Minibinder replacements against a Shewanella baltica glycoside hydrolase family 97 C-terminal domain-containing protein

The binder covers a largely nonpolar face of β-strands, along with a neighbouring helix and loops, on this glycoside hydrolase family 97 C-terminal domain-containing protein from Shewanella baltica. It has 65 residues and meets the surface with two helices and the loop between them. All structures and effects here are computational, so each verdict comes from a prediction and not from an assay.

Target sequence: MKTVPTFVKSVMQQLPTHWDESRFIAGYPGKLAVFARRAGDTWFVTGINGEAEAKTITLDLSFLQTMGGNIEMIVSDGERGFQTHKVVLSAKTEIKLQGNDGFIIRITPKS

Starting binder: SREARRAMLEFFRLPMRIIVPDLSEEEREFVRPDFRRYYRYMERILDDPDLLEELRRVFDEYFGQ

Folding the sequences together gives this model.
């Protein structure tokens, strides 16, 4: 019951069935794939590390810096399911990824 | 625990649900190897027949062609 935080549940319940905008951010087949997608005023930056070793990647997310609002990252925590934390977006946004794992950044405007 | 394994399966599903819809064929082939390797990792750690069957269905939903 405590394995899925309320924030993650809200993301799962409200995911759009189609995207208004899509942008390839970084990657190489079998190693990394990172896309940014928009539905309405919400962006998701989502990536997959297809390699077995953990890595730190650097992403240019400057196009999202002016959004303001809530910026939260969701990662897996294998024994706990989900873990969330804040992230600061910039032209050099660093993301630490576990092997064979992914991340989700949700960017929503302030109400 | 089984709750932890369920949560891991849901986290496998979530990035796929965000990334794969509305991708072109070229983009789908770009991401397929990463999701396939993630899928194979999940196969090794879930070890519950019902969860493994659900894992297969989830993957096939997006990459079953």
């Amino acid at each position: 019951m405590k394995t899925v935080p309320t924030f993650v549940k809200s993301v799962m319940q409200q995911l759009p069935t189609h995207w208004d905008e899509s942008r390839f951010i970084a990657g190489y087949p079998g190693k990394l794939a990172v896309f940014a997608r928009r539905a309405g005023d919400t962006w998701f930056v989502t990536g997959i590390n297809g390699e077995a070793e953990a890595k730190t990647i650097t992403l240019d997310l400057s196009f999202l810096q002016t959004m303001g609002g809530n910026i939260e990252m969701i990662v897996s925590d294998g024994e706990r399911g989900f873990q969330t934390h804040k992230v600061v977006l910039s032209a050099k946004t660093e993301i630490k990824l576990q092997g064979n794992d992914g991340f989700i950044i949700r960017i929503t405007p302030k109400s | 625990s089984r709750e932890a394994r369920r949560a891991m399966l849901e986290f496998f599903r979530l990035p796929m649900r965000i990334i794969v819809p509305d991708l072109s064929e070229e983009e789908r082939e770009f991401v397929r190897p990463d999701f396939r390797r993630y899928y194979r990792y999940m196969e090794r750690i879930l070890d519950d027949p019902d969860l493994l069957e659900e894992l297969r269905r989830v993957f096939d939903e997006y990459f079953g062609q």

Each candidate is built on the current lead, initially the starting binder, and compared with it. Replacements always refer to the binder.

1. I18Q+I19R changes neighbours in the first helix. I18 lies against target L15, W19, F44, T46 and I104, and I19 against target F35 and T46. If these replacements were made, binding would probably be severely compromised. The candidate has no reliable modelled placement. Polar side chains likely suit this nonpolar patch poorly, though neither change can be singled out.

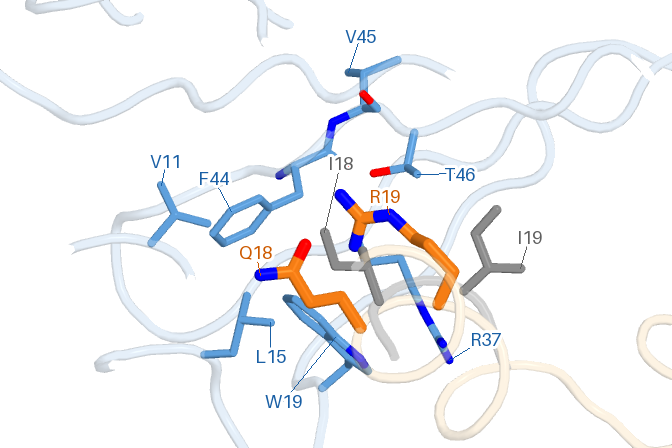
I18Q+I19R, overlaid on the earlier pose near target L15, W19, F44 and T46, with old side chains gray, new ones orange and target residues blue. Only one of the repeated predictions is pictured each time, with dashes for its possible hydrogen bonds; some don't hold up in repeat predictions, and the text doesn't count them.

2. E10R+F30Y alters both helices. E10 touches target M12 and F82, while F30 rests on target F24, G27, Y28, P29 and A33. Given this pair, the candidate is expected to fall short of the current lead in binding. R10 keeps only M12. Y30 hydrogen-bonds to the backbone of target G27 and Y28 but leaves A33. The new bonds may not repay the lost packing and the cost of stripping water from a hydroxyl.

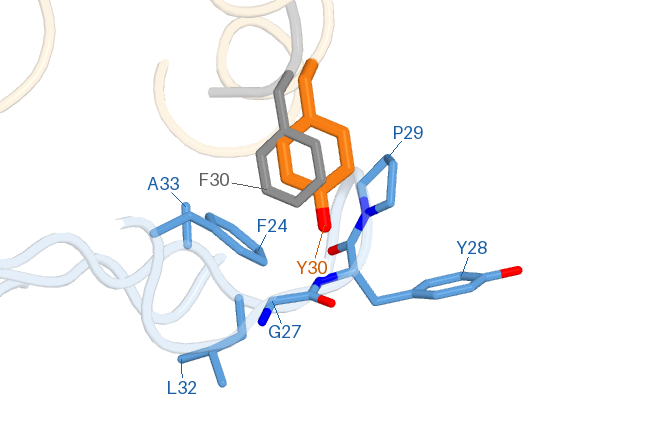
F30Y among target F24, G27, Y28, P29 and A33.

3. P33E replaces a second-helix proline that sits against target P29. The binder bearing it underperforms the current lead in the prediction. E33 touches target P29 and G30, but the adjacent binder D34 loses its hydrogen bond to the backbone of target G50. Proline's rigid ring may help position this part of the helix.

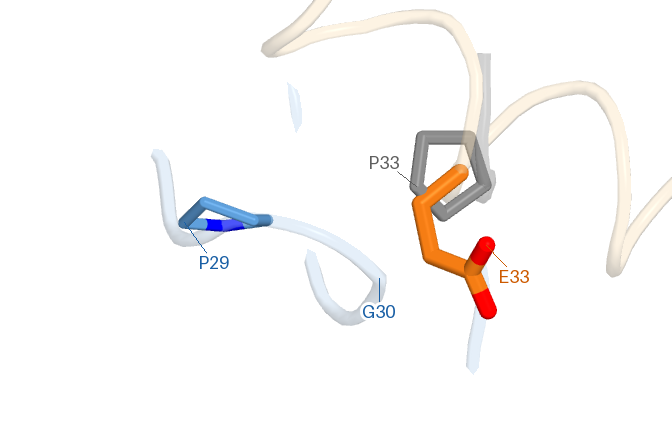
P33E beside target P29 and G30.

4. P15Q+F30E replaces a first-helix proline lying on target I48 and I104, and the ring on the target's F24 to A33 stretch. With both made, binding would probably be compromised. Q15 hydrogen-bonds to target T46 and the backbone of G47 and F103, and binder R5 gains a salt bridge to target E79. E30, however, only grazes target P29. The added polar contacts apparently cannot make up for the lost nonpolar packing.

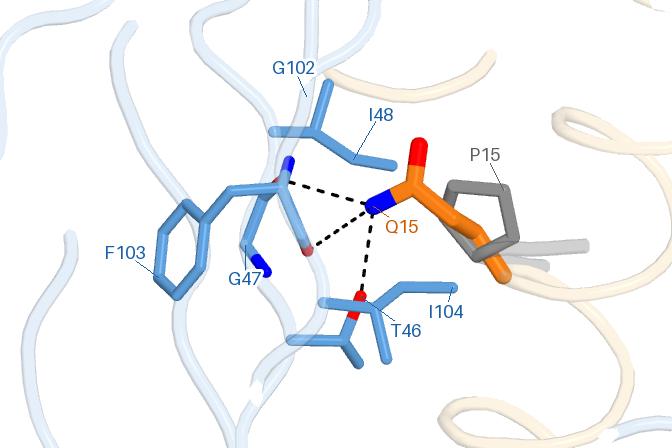
P15Q with target T46, G47, I48, F103 and I104.

5. R17V+V31I makes a change in each helix. R17 hydrogen-bonds to the backbone of target M12 and touches L15, while V31 meets target A33 and F35. Given these replacements, the candidate is expected to fall far short of the current lead. No dependable pose emerges. Valine cannot supply arginine's side-chain hydrogen bond, and isoleucine may crowd its site, but the cause is unresolved.

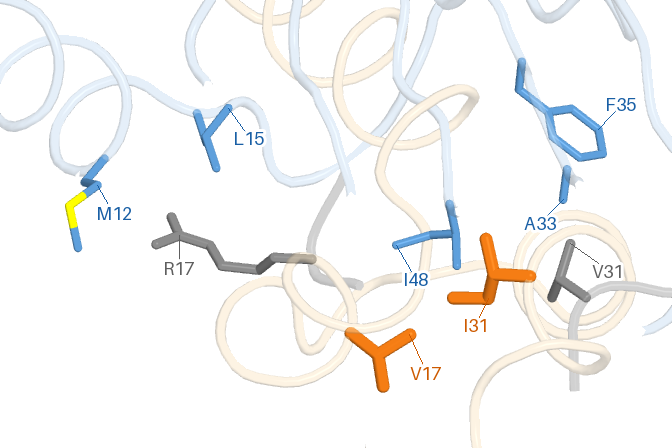
R17V+V31I, overlaid on the earlier pose near target M12, L15, A33 and F35.

6. P33T returns to the proline against target P29. The binder bearing it is predicted to underperform the current lead. Like glutamate, T33 touches target P29 and G30, and binder D34 again loses its bond to target G50. Similar results from a charged and a neutral side chain suggest that the loss of proline is what matters.

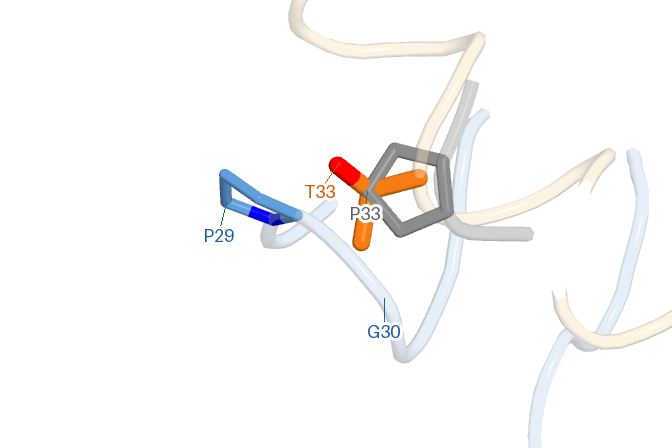
P33T beside target P29 and G30.

7. I18N+F30R replaces the isoleucine in the patch around target W19 and the ring beside target Y28. If both were made, binding would probably be greatly weakened. The model cannot place this candidate with confidence. Two broad nonpolar contacts give way to polar groups at once, which plausibly leaves too little to anchor the binder.

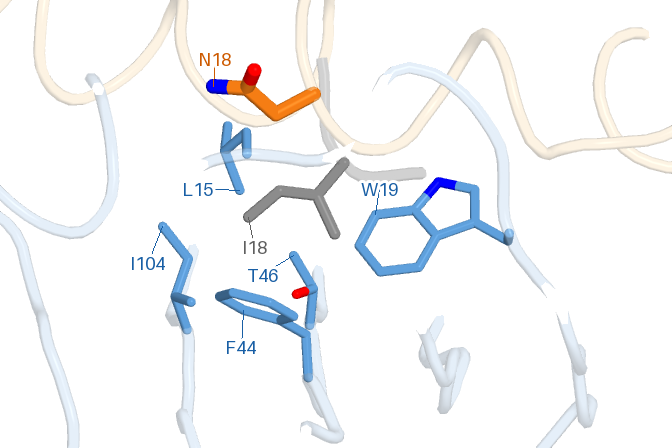
I18N, overlaid on the earlier pose among target L15, W19, F44, T46 and I104.

8. Y38V replaces a second-helix tyrosine touching target I48, N100 and D101. Given this replacement, the candidate is expected to surpass the current lead in binding. V38 keeps I48 and N100 while releasing D101, and binder I19 gains contact with target G47. A compact side chain may let the binder settle more comfortably on the strands. Y38V is carried forward.

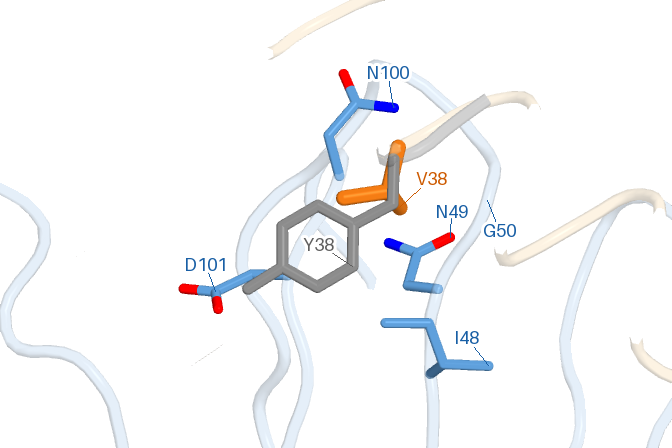
Y38V near target I48, N100 and D101.

9. S1T+E3K changes the binder's N-terminus, where S1 brushes target R80 and E3 touches target M1. The binder bearing this pair underperforms the current lead in the model. T1 has no persistent contact, and K3 only skims target T3. The charge reversal near target K2 could be unfavorable, but such marginal contacts explain little.

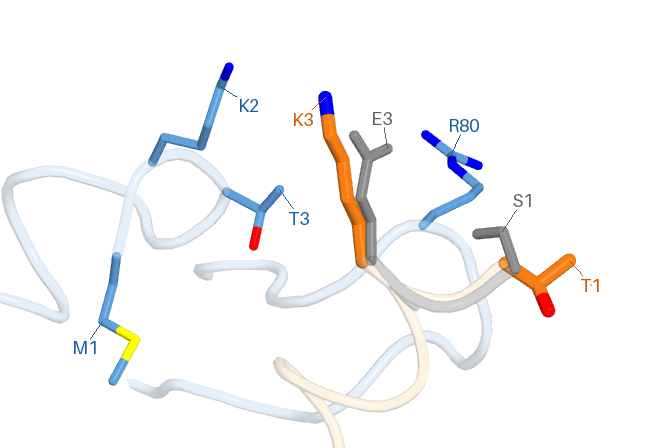
S1T+E3K near target M1, K2, T3 and R80.

10. I18M+E27R changes the isoleucine whose backbone hydrogen-bonds to target W19 and R37, and a second-helix glutamate touching target F35. If these were made, binding would probably be compromised. R27 still touches F35, and M18 keeps the isoleucine's packing partners but loses the bond to W19. Flexible methionine may seat the backbone less well, although the charge reversal could also contribute.

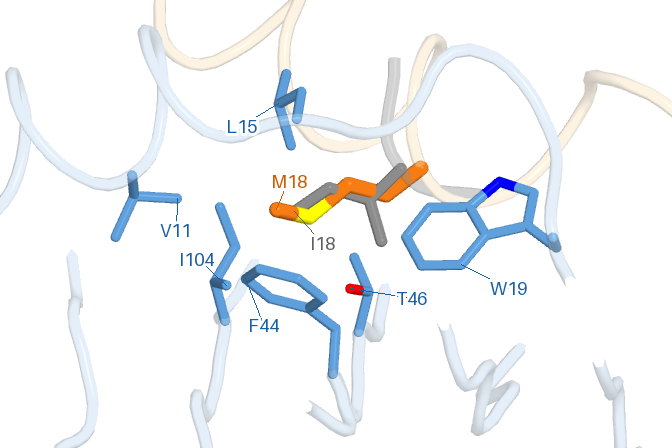
I18M among target L15, W19, F44, T46 and I104.

11. I18V shortens by one carbon the side chain lying on target L15, W19, F44, T46 and I104. Given this change, the candidate is expected to bind less well than the current lead. V18 retains both backbone hydrogen bonds but no longer reaches F44 or I104. With no other replacement present, this suggests that the site needs isoleucine's full length.

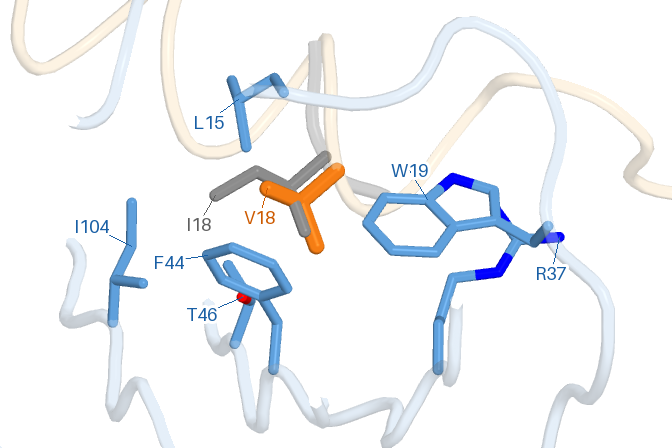
I18V with target L15, W19, R37, F44, T46 and I104.

12. F30E+D34T alters the second helix. F30 covers the target's F24 to A33 stretch, and D34 hydrogen-bonds to the backbone of target G30, K31, L32 and G50. The binder bearing both is predicted to underperform the current lead. E30 hardly reaches target P29, and T34 keeps the bonds to G30 and K31 only. Either loss could matter, though F30E also gave up its packing in candidate 4.

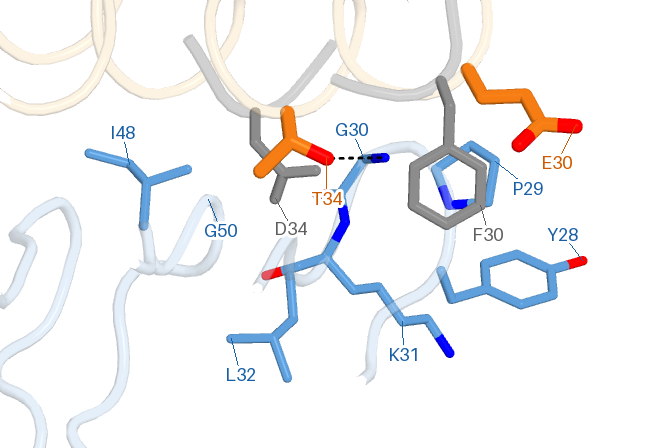
F30E+D34T along target Y28, P29, G30, K31, L32 and G50.

13. V38L lengthens the side chain resting on target I48 and N100. If it were made, binding would probably be weakened. L38 touches N100 but loses I48, and binder F30 and V31 both leave target A33. Since valine is favored over both leucine and tyrosine, a short side chain branched near the backbone seems to fit best.

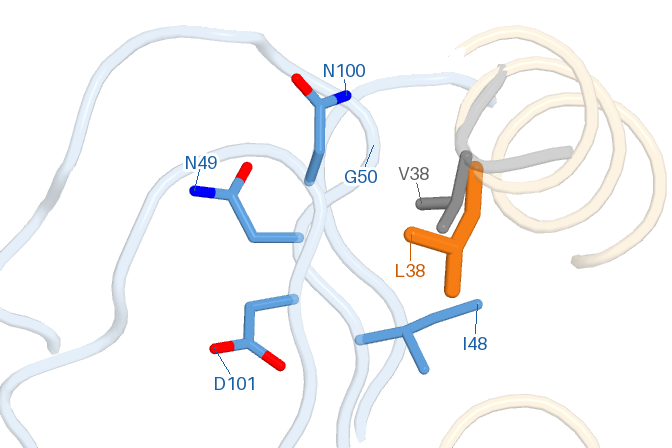
V38L near target I48, N100 and D101.

14. R37N replaces a second-helix arginine that hydrogen-bonds to the backbone of target G30 and touches G30 and G50. Given this replacement, the candidate is expected to roughly equal the current lead. N37 hydrogen-bonds to the backbone of both glycines, suggesting that a neutral donor can serve in place of a charged one. The current lead keeps its arginine.

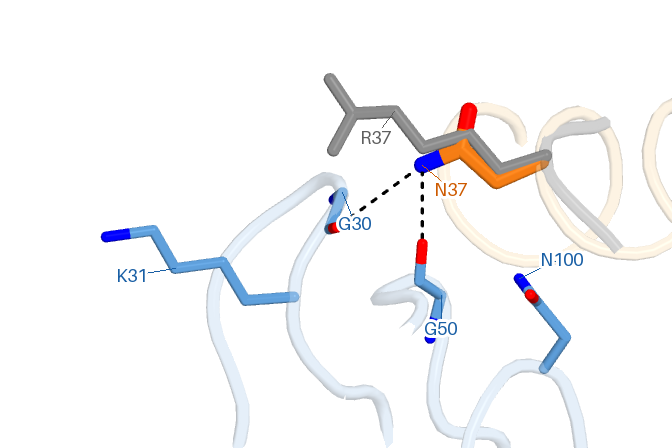
R37N near target G30, K31 and G50.

15. F11M+D34T changes both helices. F11 lies on target I74, V75, S76, F82, D101, G102 and I104, while D34 bonds to the backbone of target G30 to L32 and G50. The binder bearing this pair is predicted to outperform the current lead. M11 trades D101 and G102 for F103, and T34 again bonds to G30 and K31. Binder A7 gains target G81 and F82, and the S1 backbone bonds to target E79. Pliable methionine may let the first helix lie closer, but neither replacement is tested alone. Both are carried forward.

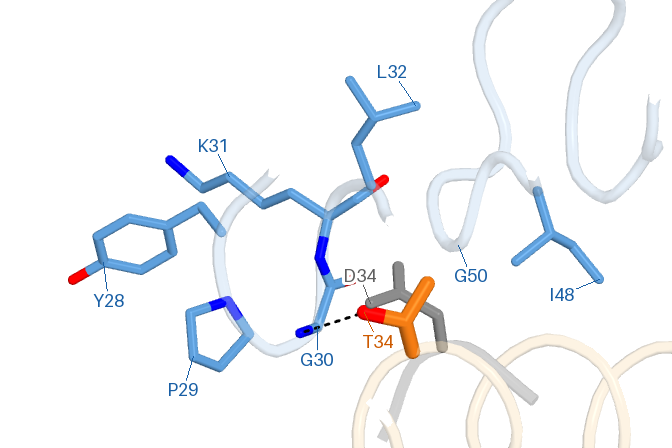
D34T beside target G30, K31, L32 and G50.

16. F30I+V38Y replaces the ring on target F24, G27, Y28 and P29, and the valine on target I48 and N100. With both made, binding would probably be sharply reduced. I30 makes only glancing contact with P29. Y38 regains target D101, while binder M11 loses target F103 and I104. Nonpolar character alone appears insufficient at position 30, and undoing Y38V probably adds to the loss.

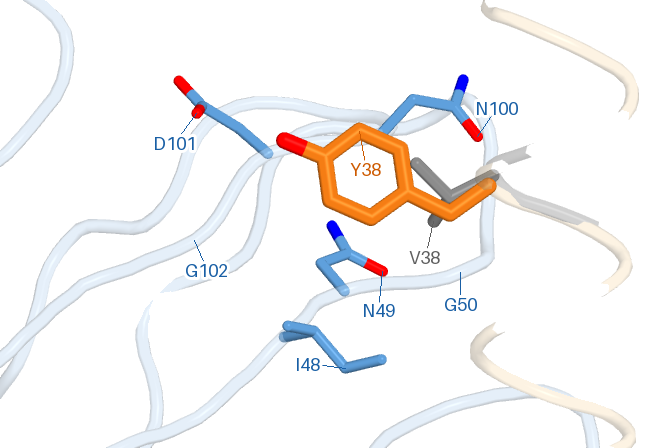
V38Y near target I48, N100, D101 and G102.

17. I18L+F30G changes the isoleucine against target W19 and its neighbours, and the ring against target F24 and G27 to P29. Given these replacements, the candidate is expected to fall short of the current lead. L18 keeps the packing partners but, like methionine, loses the backbone bond to W19. Binder G30 is left almost out of contact. Both the shifted branch point and the missing ring plausibly contribute.

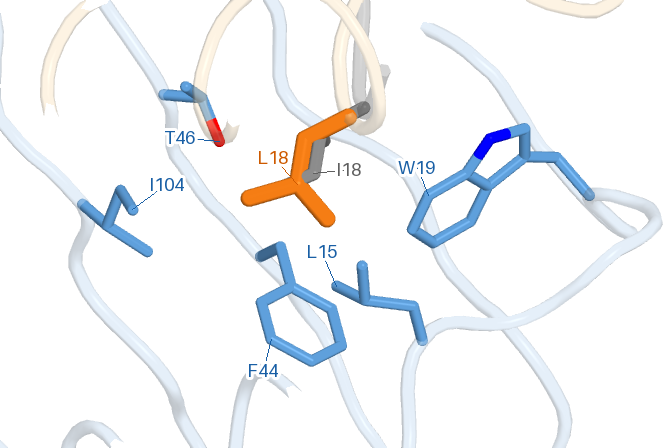
I18L among target L15, W19, F44, T46 and I104.

The best design overall is candidate 15, which carries F11M+D34T+Y38V. It has a confidently modelled interface and is predicted to bind far better than the starting binder.

Final binder: SREARRAMLEMFRLPMRIIVPDLSEEEREFVRPTFRRVYRYMERILDDPDLLEELRRVFDEYFGQ

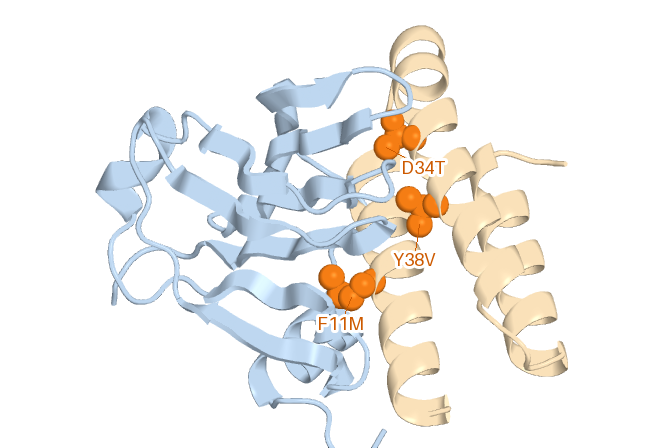
The final complex, with the target pale blue, the binder pale orange and the side chains that differ from the start as orange spheres.

The predictions favor a binder that covers this face with closely fitted nonpolar side chains. In the first helix, isoleucine at 18 fills the patch of target L15, W19, F44, T46 and I104, with I19 alongside on target F35 and T46. The backbone here hydrogen-bonds to target W19 and R37. Methionine at 11, against target I74 to S76, F82, F103 and I104, is favored when paired with threonine at 34.

In the second helix, the predictions favor phenylalanine at 30 against target F24 and G27 to P29, although every alternative there comes with another replacement. They also favor proline at 33 on target P29 and compact valine at 38 on target I48 and N100. Binder positions 34 and 37 supply hydrogen bonds to the backbone of the target loop around G30, and 37 accepts arginine or asparagine.

The changes to avoid, by these predictions, are polar or shorter side chains at binder position 18, loss of the ring at 30 or the proline at 33, and extra bulk at 38. New hydrogen bonds that come at the expense of nonpolar packing bring no predicted gain in these candidates.